# Editing a nanobody against a Chitinophaga lipocalin-like protein

A loop tryptophan that meets both the framework and CDR2 of the nanobody is the landmark of this site. It belongs to the target, a lipocalin-like domain-containing protein from Chitinophaga, which also presents strands rich in aromatic and acidic side chains. All structures and outcomes here are computed predictions, so real binding may differ.

Target sequence: MKKLLFSAAVAALFFTACKKDDDNSNKGSFTVNGKTYVTNYGYESIDASEGNGWGDIAFFSDNLTTLNSETYTGTVHYVDLGIDTLIDGATYTYLSSGDASYDKTKNFYYAEVEANMKLVNGSWVSSADEVELYSPNSGTVTVKKSGSDYTVSYNLKYDDNVTVTGSYSGTLSKE

Starting nanobody: DVQLVESGGGLVQPGGSLRLSCAASESLFRYPSMAWYRQGPGEQRELVAVINAFGFTAYADSVKGRFTISRDNAKNMVYLLMSNLRPEDTAVYYCNRPDSTPWGQGTQVTVSS

Predicted structure:
């Protein structure tokens, strides 16, 4: 999945203003390499009744319940956080789940970031502005809960000094 | 320790179908994305299909419309249903999470020409 260097300018230039427009009901976004990507759809797969503890939450640019990825033409962005609890007021720090100090109430174990995944009729198209990040070196996730709404903020650091910052505020749909 | 076991390969005629299976350890299934790759003789390994934990899929253009990736999170299984197989689909098929090592042994698919 080698990226072409040429396409980066288009995604960066045209709609950074959407980040600043609170009136348009943006529920979330993230910033990487100076560019901001809107992620208005939140999901969770945390089921404590199944014993544990392999959970995640994700913030997507598109509504996965109506998107047919097999025919989709467009651009997708998302963040997926491996996290086993969502405790009101908690700040989680990154640790590998294999670390002896890993604590489900204080740590998250995974953060995948995808920006500018371009699809044409369900097939990848190589793009120089695509970002793919899988395992951070460090980071924080902060959770606030009010009724059925969550506010999640994250700050992630990857190799080569790449930093991802973002947030989501809204409900988290169960898969 | 991460363990990946691919199965379901075999010899098949052009136009035929196969279903590949990937059994992964629980620790591998903590990650949201799983993928199938293939490698023909003397070729580089190429990404064929990807699926995330919430059912989003994407395919290489060469297999779109013929291959279907799916997963069963309760069983830690990933599948690749291959239909309308062609001789150029002949390869060893591997499952993994994207950009990860180590690789399993893979499963050989041979489409007779």
């Amino acid at each position: 999945m080698k990226k072409l260097l040429f396409s980066a300018a288009v995604a960066a230039l045209f709609f950074t203003a959407c980040k600043k427009d609170d009136d348009n009901s943006n529920k979330g976004s993230f910033t990487v390499n100076g560019k901001t990507y809107v992620t208005n759809y939140g999901y969770e797969s945390i089921d404590a009744s199944e014993g544990n503890g392999w959970g995640d939450i994700a913030f997507f640019s598109d509504n996965l319940t109506t998107l047919n990825s097999e025919t989709y033409t467009g651009t997708v962005h998302y963040v997926d956080l491996g996290i086993d609890t969502l405790i009101d007021g908690a700040t989680y720090t990154y640790l590998s789940s294999g670390d002896a100090s890993y604590d489900k109430t204080k740590n998250f174990y995974y953060a995948e970031v995808e920006a500018n995944m371009k699809l044409v009729n369900g097939s990848w198209v190589s793009s120089a502005d695509e970002v793919e990040l899988y395992s951070p070196n460090s980071g924080t996730v902060t959770v606030k809960k009010s009724g059925s709404d969550y506010t999640v903020s994250y700050n992630l650091k990857y190799d080569d000094n790449v930093t991802v910052t973002g947030s989501y505020s809204g409900t988290l749909s169960k898969e | 320790d991460v363990q990946l076991v691919e199965s379901g390969g075999g010899l098949v005629q052009p136009g035929g179908s196969l279903r590949l299976s990937c059994a992964a350890s629980e620790s591998l299934f903590r990650y949201p994305s799983m993928a199938w790759y293939r490698q023909g003789p003397g070729e580089q390994r190429e990404l064929v299909a990807v699926i995330n934990a919430f059912g989003f899929t994407a395919y290489a253009d060469s297999v779109k419309g013929r291959f279907t990736i799916s997963r069963d999170n309760a069983k830690n299984m990933v599948y690749l249903l291959m239909s309308n197989l062609r001789p150029e689909d002949t390869a060893v098929y591997y499952c993994n999470r994207p950009d990860s090592t180590p690789w399993g042994q893979g499963t050989q698919v041979t489409v007779s020409s």

Numbering runs sequentially along each chain, not by an antibody scheme. Each round edits the baseline, meaning the best binder so far.

## Round 1: N to R at position 52, F to Y at 56, Y to L at 59, P to S at 98

In CDR2, N52 grazes target F60, F56 lies on a greasy patch including target L67, M117 and L119, and Y59 pairs its backbone with that of target G122 and W124, the landmark tryptophan. P98 in CDR3 touches target Y134.

The variant ranks far worse. It has no reliable pose, and no single edit can be blamed.

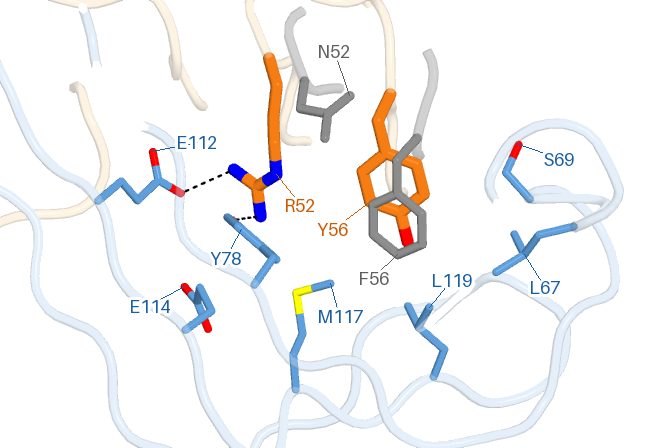
F to Y at position 56 and N to R at 52, with old side chains gray, new ones orange, and target residues including Y78, M117 and L119 blue. In every panel, a dashed line is a polar contact in that particular model; the text follows the consensus of the predictions, so the two can differ.

## Round 2: R to I at position 30, S to Y at 33, F to W at 54, A to S at 58

In CDR1, R30 rests on target W54 and S33 hydrogen-bonds to target E112. In CDR2, F54 sits among target Y43, L64 and E175, while binder A58 touches target W124.

Computed binding goes down sharply, and the binder's placement is uncertain. The larger rings may crowd the interface.

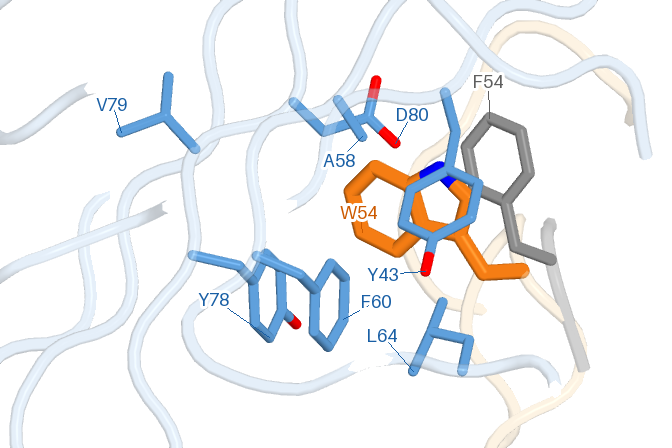
F to W at position 54, overlaid on the baseline pose near target Y43, F60 and Y78.

## Round 3: F to H at position 29

F29 in CDR1 has no consistent target partner. The ranking hardly moves, so the baseline stays. H29 reaches target W54 in a shifted pose, but binder A58 leaves target W124, perhaps cancelling the gain.

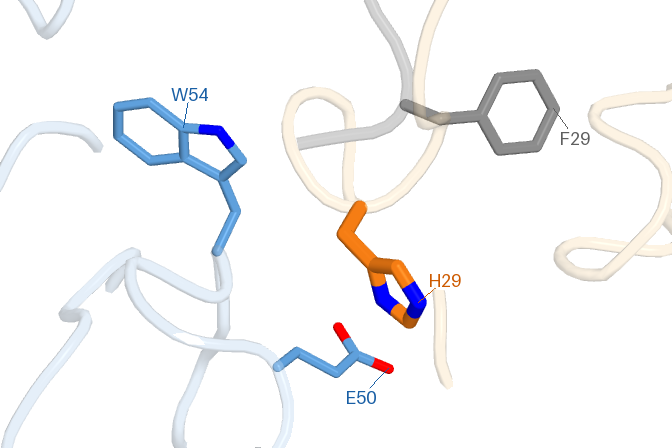
F to H at position 29 near target E50 and W54, with the old binder overlaid on the new pose.

## Round 4: P to L at position 32

P32 in CDR1 sits against target strand residues D80 and Y110. Leucine is strongly disfavored by the calculation, and no dependable pose emerges. Proline's compact, rigid ring may shape the loop to fit here.

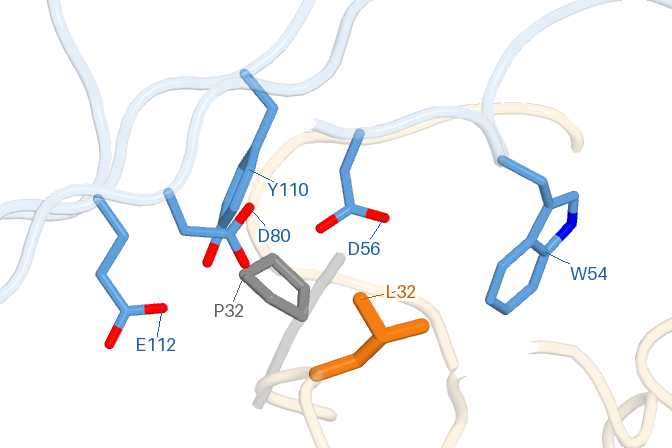
P to L at position 32 beside target D80, Y110 and E112.

## Round 5: R to H at position 30, V to A at 50, A to V at 53, F to L at 54

Binder R30 leans on target W54. In CDR2, V50 brushes target W124, A53 skims target D56 and E175, and F54 occupies the patch around target Y43.

This combination ranks worse. Without a trustworthy pose, contacts cannot say why.

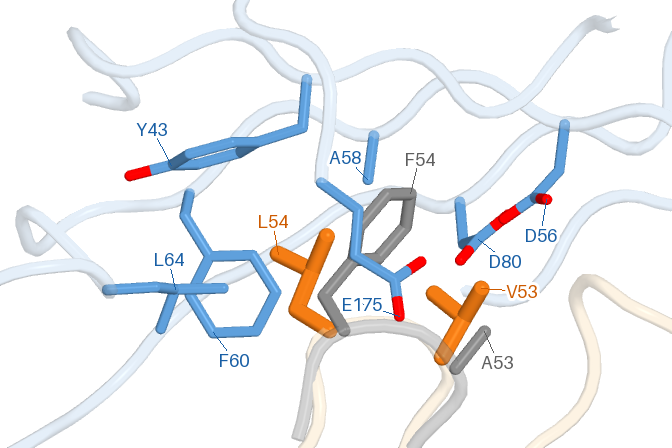
F to L at position 54 and A to V at 53, overlaid on the baseline pose near target Y43, D56 and F60.

## Round 6: R to V at position 30

This edit alone replaces the long, positive side chain lying on target W54. Computed binding goes down. V30 still touches that tryptophan, but the pose shifts and binder Y59 loses a hydrogen bond to target E70. A small hydrophobic group apparently offers nothing in return.

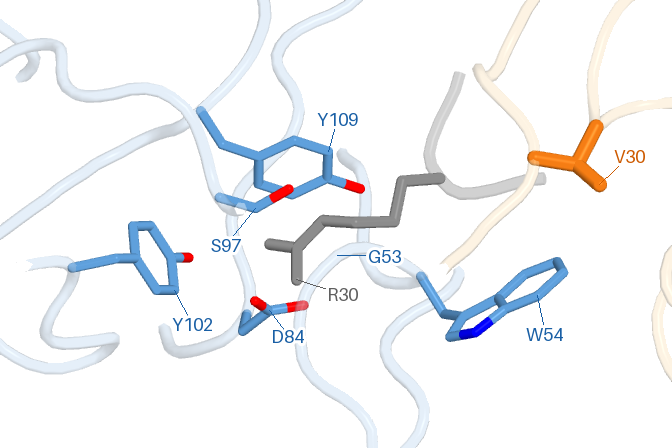
R to V at position 30 near target W54, S97 and Y109.

## Round 7: R to S at position 30, Y to M at 31, P to H at 32, F to Y at 54

Binder R30 contacts target W54, P32 meets target D80 and Y110, and F54 lies by target Y43. Y31 in CDR1 has no regular partner.

The calculation disfavors the set. The binder docks differently: M31 takes over the target Y43 patch, H32 hydrogen-bonds to target D56, Y54 moves to target F60 and L67, and S30 is left idle. These contacts seem a poor trade for the original arrangement.

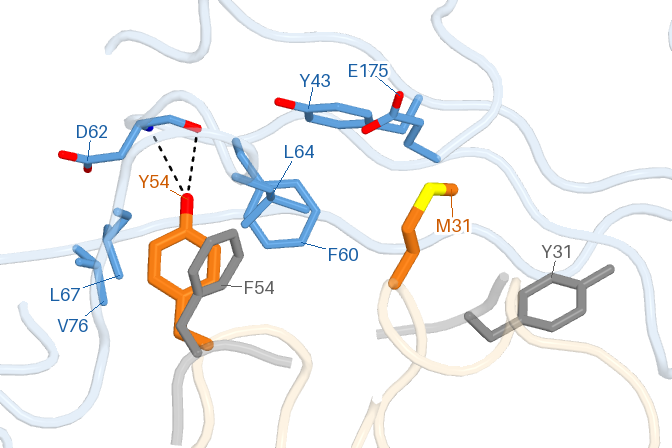
F to Y at position 54 and Y to M at 31 near target Y43, F60 and L64, with the old binder overlaid on the new pose.

## Round 8: R to H at position 30, Y to W at 31, S to T at 33, F to M at 56

Binder Y31 is unengaged, but R30 touches target W54, S33 bonds to target E112, and F56 covers the patch around target L119.

The result ranks far worse, with no convincing pose to separate the edits' effects.

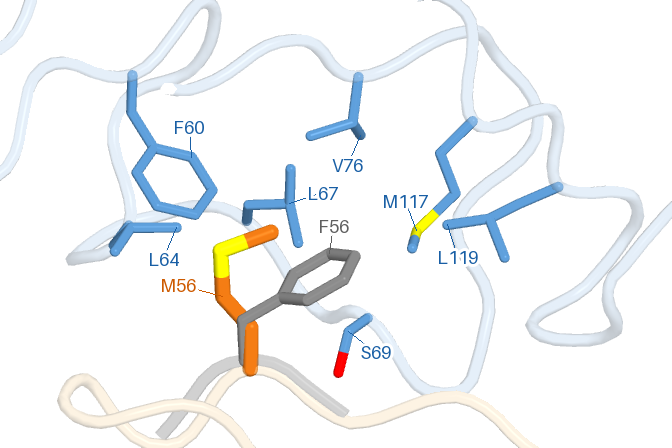
F to M at position 56, overlaid on the baseline pose near target L67, M117 and L119.

## Round 9: R to E at position 30, Y to F at 31, N to I at 52, A to P at 53

Apart from binder R30 on target W54, these residues do little at the interface. Y31 lacks a partner, N52 just reaches target F60, and A53 grazes target D56 and E175.

Computed binding goes up, and all four edits enter the baseline. In a shifted pose, E30 hydrogen-bonds to the side chain and backbone of target S97 and rests on target Y109. I52 meets target Y78 and M117, P53 meets target Y78 and D80, and F31 remains free. Binder F29 also reaches target W54. A polar anchor plus fuller packing on the strands plausibly explains the gain, though this round cannot divide the credit.

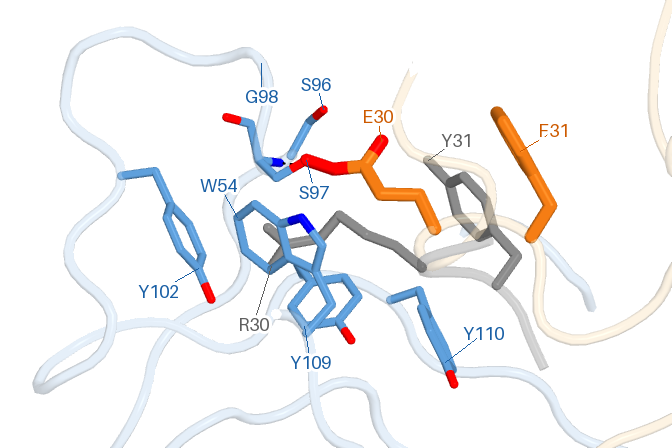
R to E at position 30 and Y to F at 31 near target W54, S97 and Y109.

## Round 10: F to L at position 54

Binder F54 now touches target Y43, E44, S45, D56, A58 and E175. Leucine ranks better and is carried forward.

L54 nestles against target Y43, F60 and E175, while binder F56 trades target L67 for L64 and Y72. The smaller side chain may let CDR2 settle more comfortably. Round 5 included this edit too, so its companions or the older background probably masked its value.

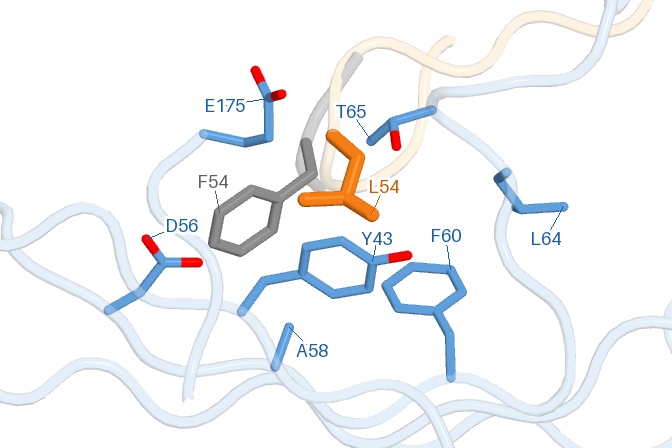
F to L at position 54 among target Y43, F60 and E175.

## Round 11: E to R at position 30

Binder E30 bonds to target S97 and lies on target Y109. Restoring arginine lowers computed binding. R30 keeps the tyrosine contact but not the hydrogen bond, and the pose shifts. This suggests the target loop prefers an acceptor such as glutamate.

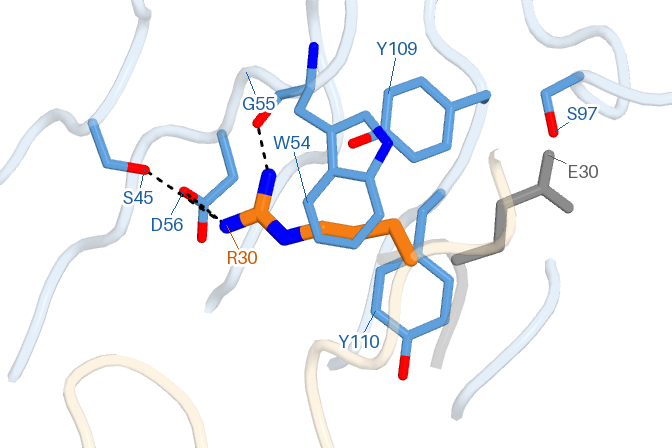
E to R at position 30 near target W54, S97 and Y109.

## Round 12: F to Y at position 56

Binder F56 sits among target L64, S69, Y72 and L119. Tyrosine ranks far worse. The pose shifts, leaving Y56 against target L67 and S69. The added hydroxyl probably fits poorly in this largely nonpolar pocket.

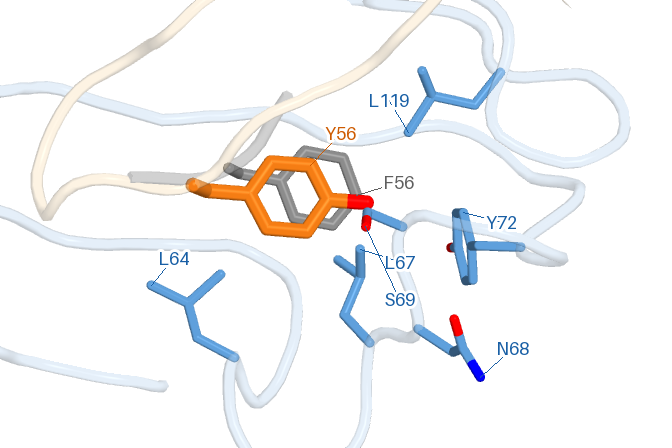
F to Y at position 56 near target L67, S69 and Y72.

## Round 13: P to Q at position 32

Binder P32 now rests on target Y110 and E112. Computed binding falls steeply. Q32 turns to target W54 and bonds to its backbone, while binder S33 loses a hydrogen bond to target Y78. As with leucine, a longer, more flexible residue seems to unsettle CDR1.

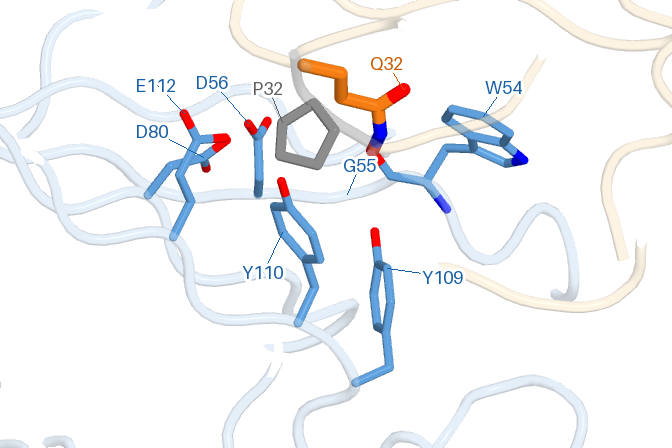
P to Q at position 32 near target W54, Y110 and E112.

## Round 14: F to L at position 56

The ring of binder F56 spans target L64, S69, Y72 and L119. The calculation heavily disfavors leucine. In a shifted pose, L56 retains only target L64 and S69, so hydrophobicity without the ring's reach appears insufficient.

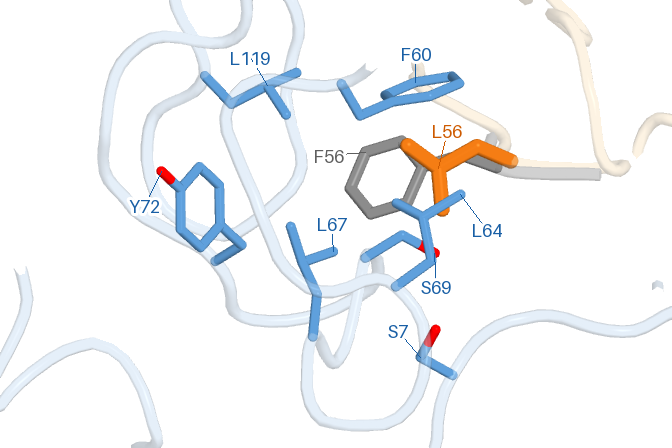
F to L at position 56 near target L64, S69 and L119.

## Round 15: F to S at position 56

A small polar residue replaces the ring lying between target L64, Y72 and L119. The design ranks far worse. It adopts another pose, with S56 bonding to the backbone of target G122, which suggests phenylalanine helps set the docking orientation.

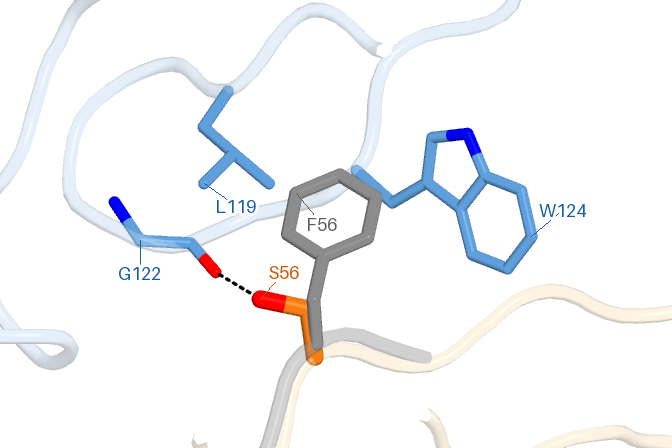
F to S at position 56 near target L119, G122 and W124, with the old binder overlaid on the new pose.

## Round 16: P to A at position 53

Binder P53 presses on target F60, Y78 and D80. Reverting it sends computed binding far down. A53 misses target Y78, and hydrogen bonds from binder S33 to target Y78 and binder Y59 to target G122 disappear. Proline likely supplies both packing and a loop shape that positions other contacts.

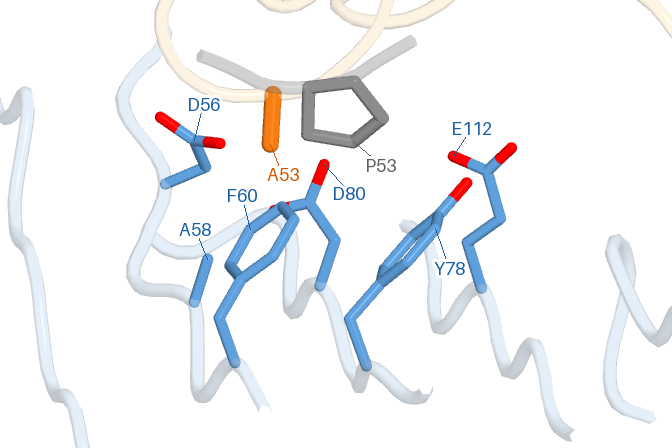
P to A at position 53 near target F60, Y78 and D80.

## Round 17: F to H at position 29

In this baseline, binder F29 leans on target W54. Histidine is favored by the calculation and is kept.

H29 holds that contact, adds target Y109 and hydrogen-bonds to target S97, while binder E30 gains a bond to target S96. The same edit was neutral in round 3, so the intervening edits probably brought this polar ring within reach of the serines.

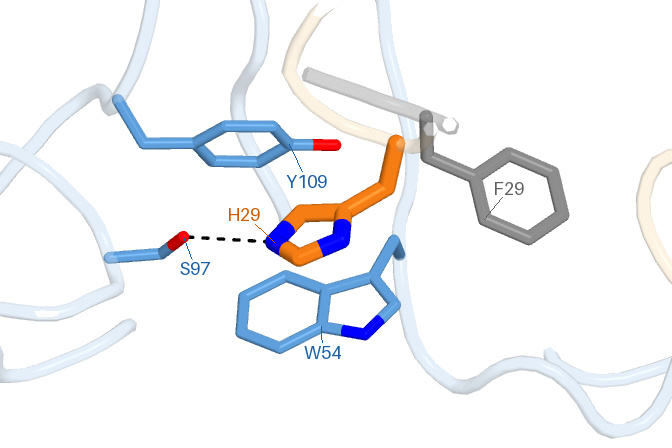
F to H at position 29 near target W54, S97 and Y109.

## What this target wants

The round 17 design is the overall best, ranking far better than the start, with a confidently predicted interface. It carries H29, E30, F31, I52, P53 and L54.

Final nanobody: DVQLVESGGGLVQPGGSLRLSCAASESLHEFPSMAWYRQGPGEQRELVAVIIPLGFTAYADSVKGRFTISRDNAKNMVYLLMSNLRPEDTAVYYCNRPDSTPWGQGTQVTVSS

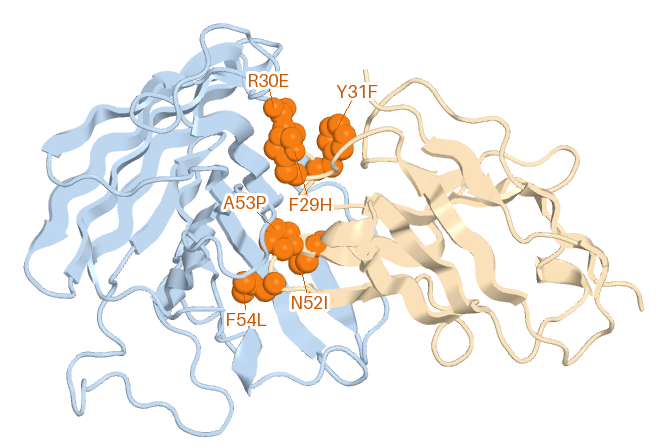
The final complex, with the target pale blue, the binder pale orange, and side chains that differ from the start as orange spheres.

The predictions favor a closely fitted hydrophobic CDR2: proline at 53 against target Y78, leucine at 54 against target Y43 and F60, and phenylalanine at 56 between target L64, Y72 and L119. Binder I52 adds packing, but neither it nor F31 is tested alone.

In CDR1, they favor proline at 32, with histidine at 29 and glutamate at 30 bonding to the target's S96 and S97 loop. Binder S33 bonds to target Y78 and E112, binder L47 and Y59 hold target W124, and CDR3 rests on target Y134, although no round isolates their contributions.

The substitutions to avoid, by these predictions, are those that remove either proline, put arginine or valine at 30, or make position 56 smaller or more polar.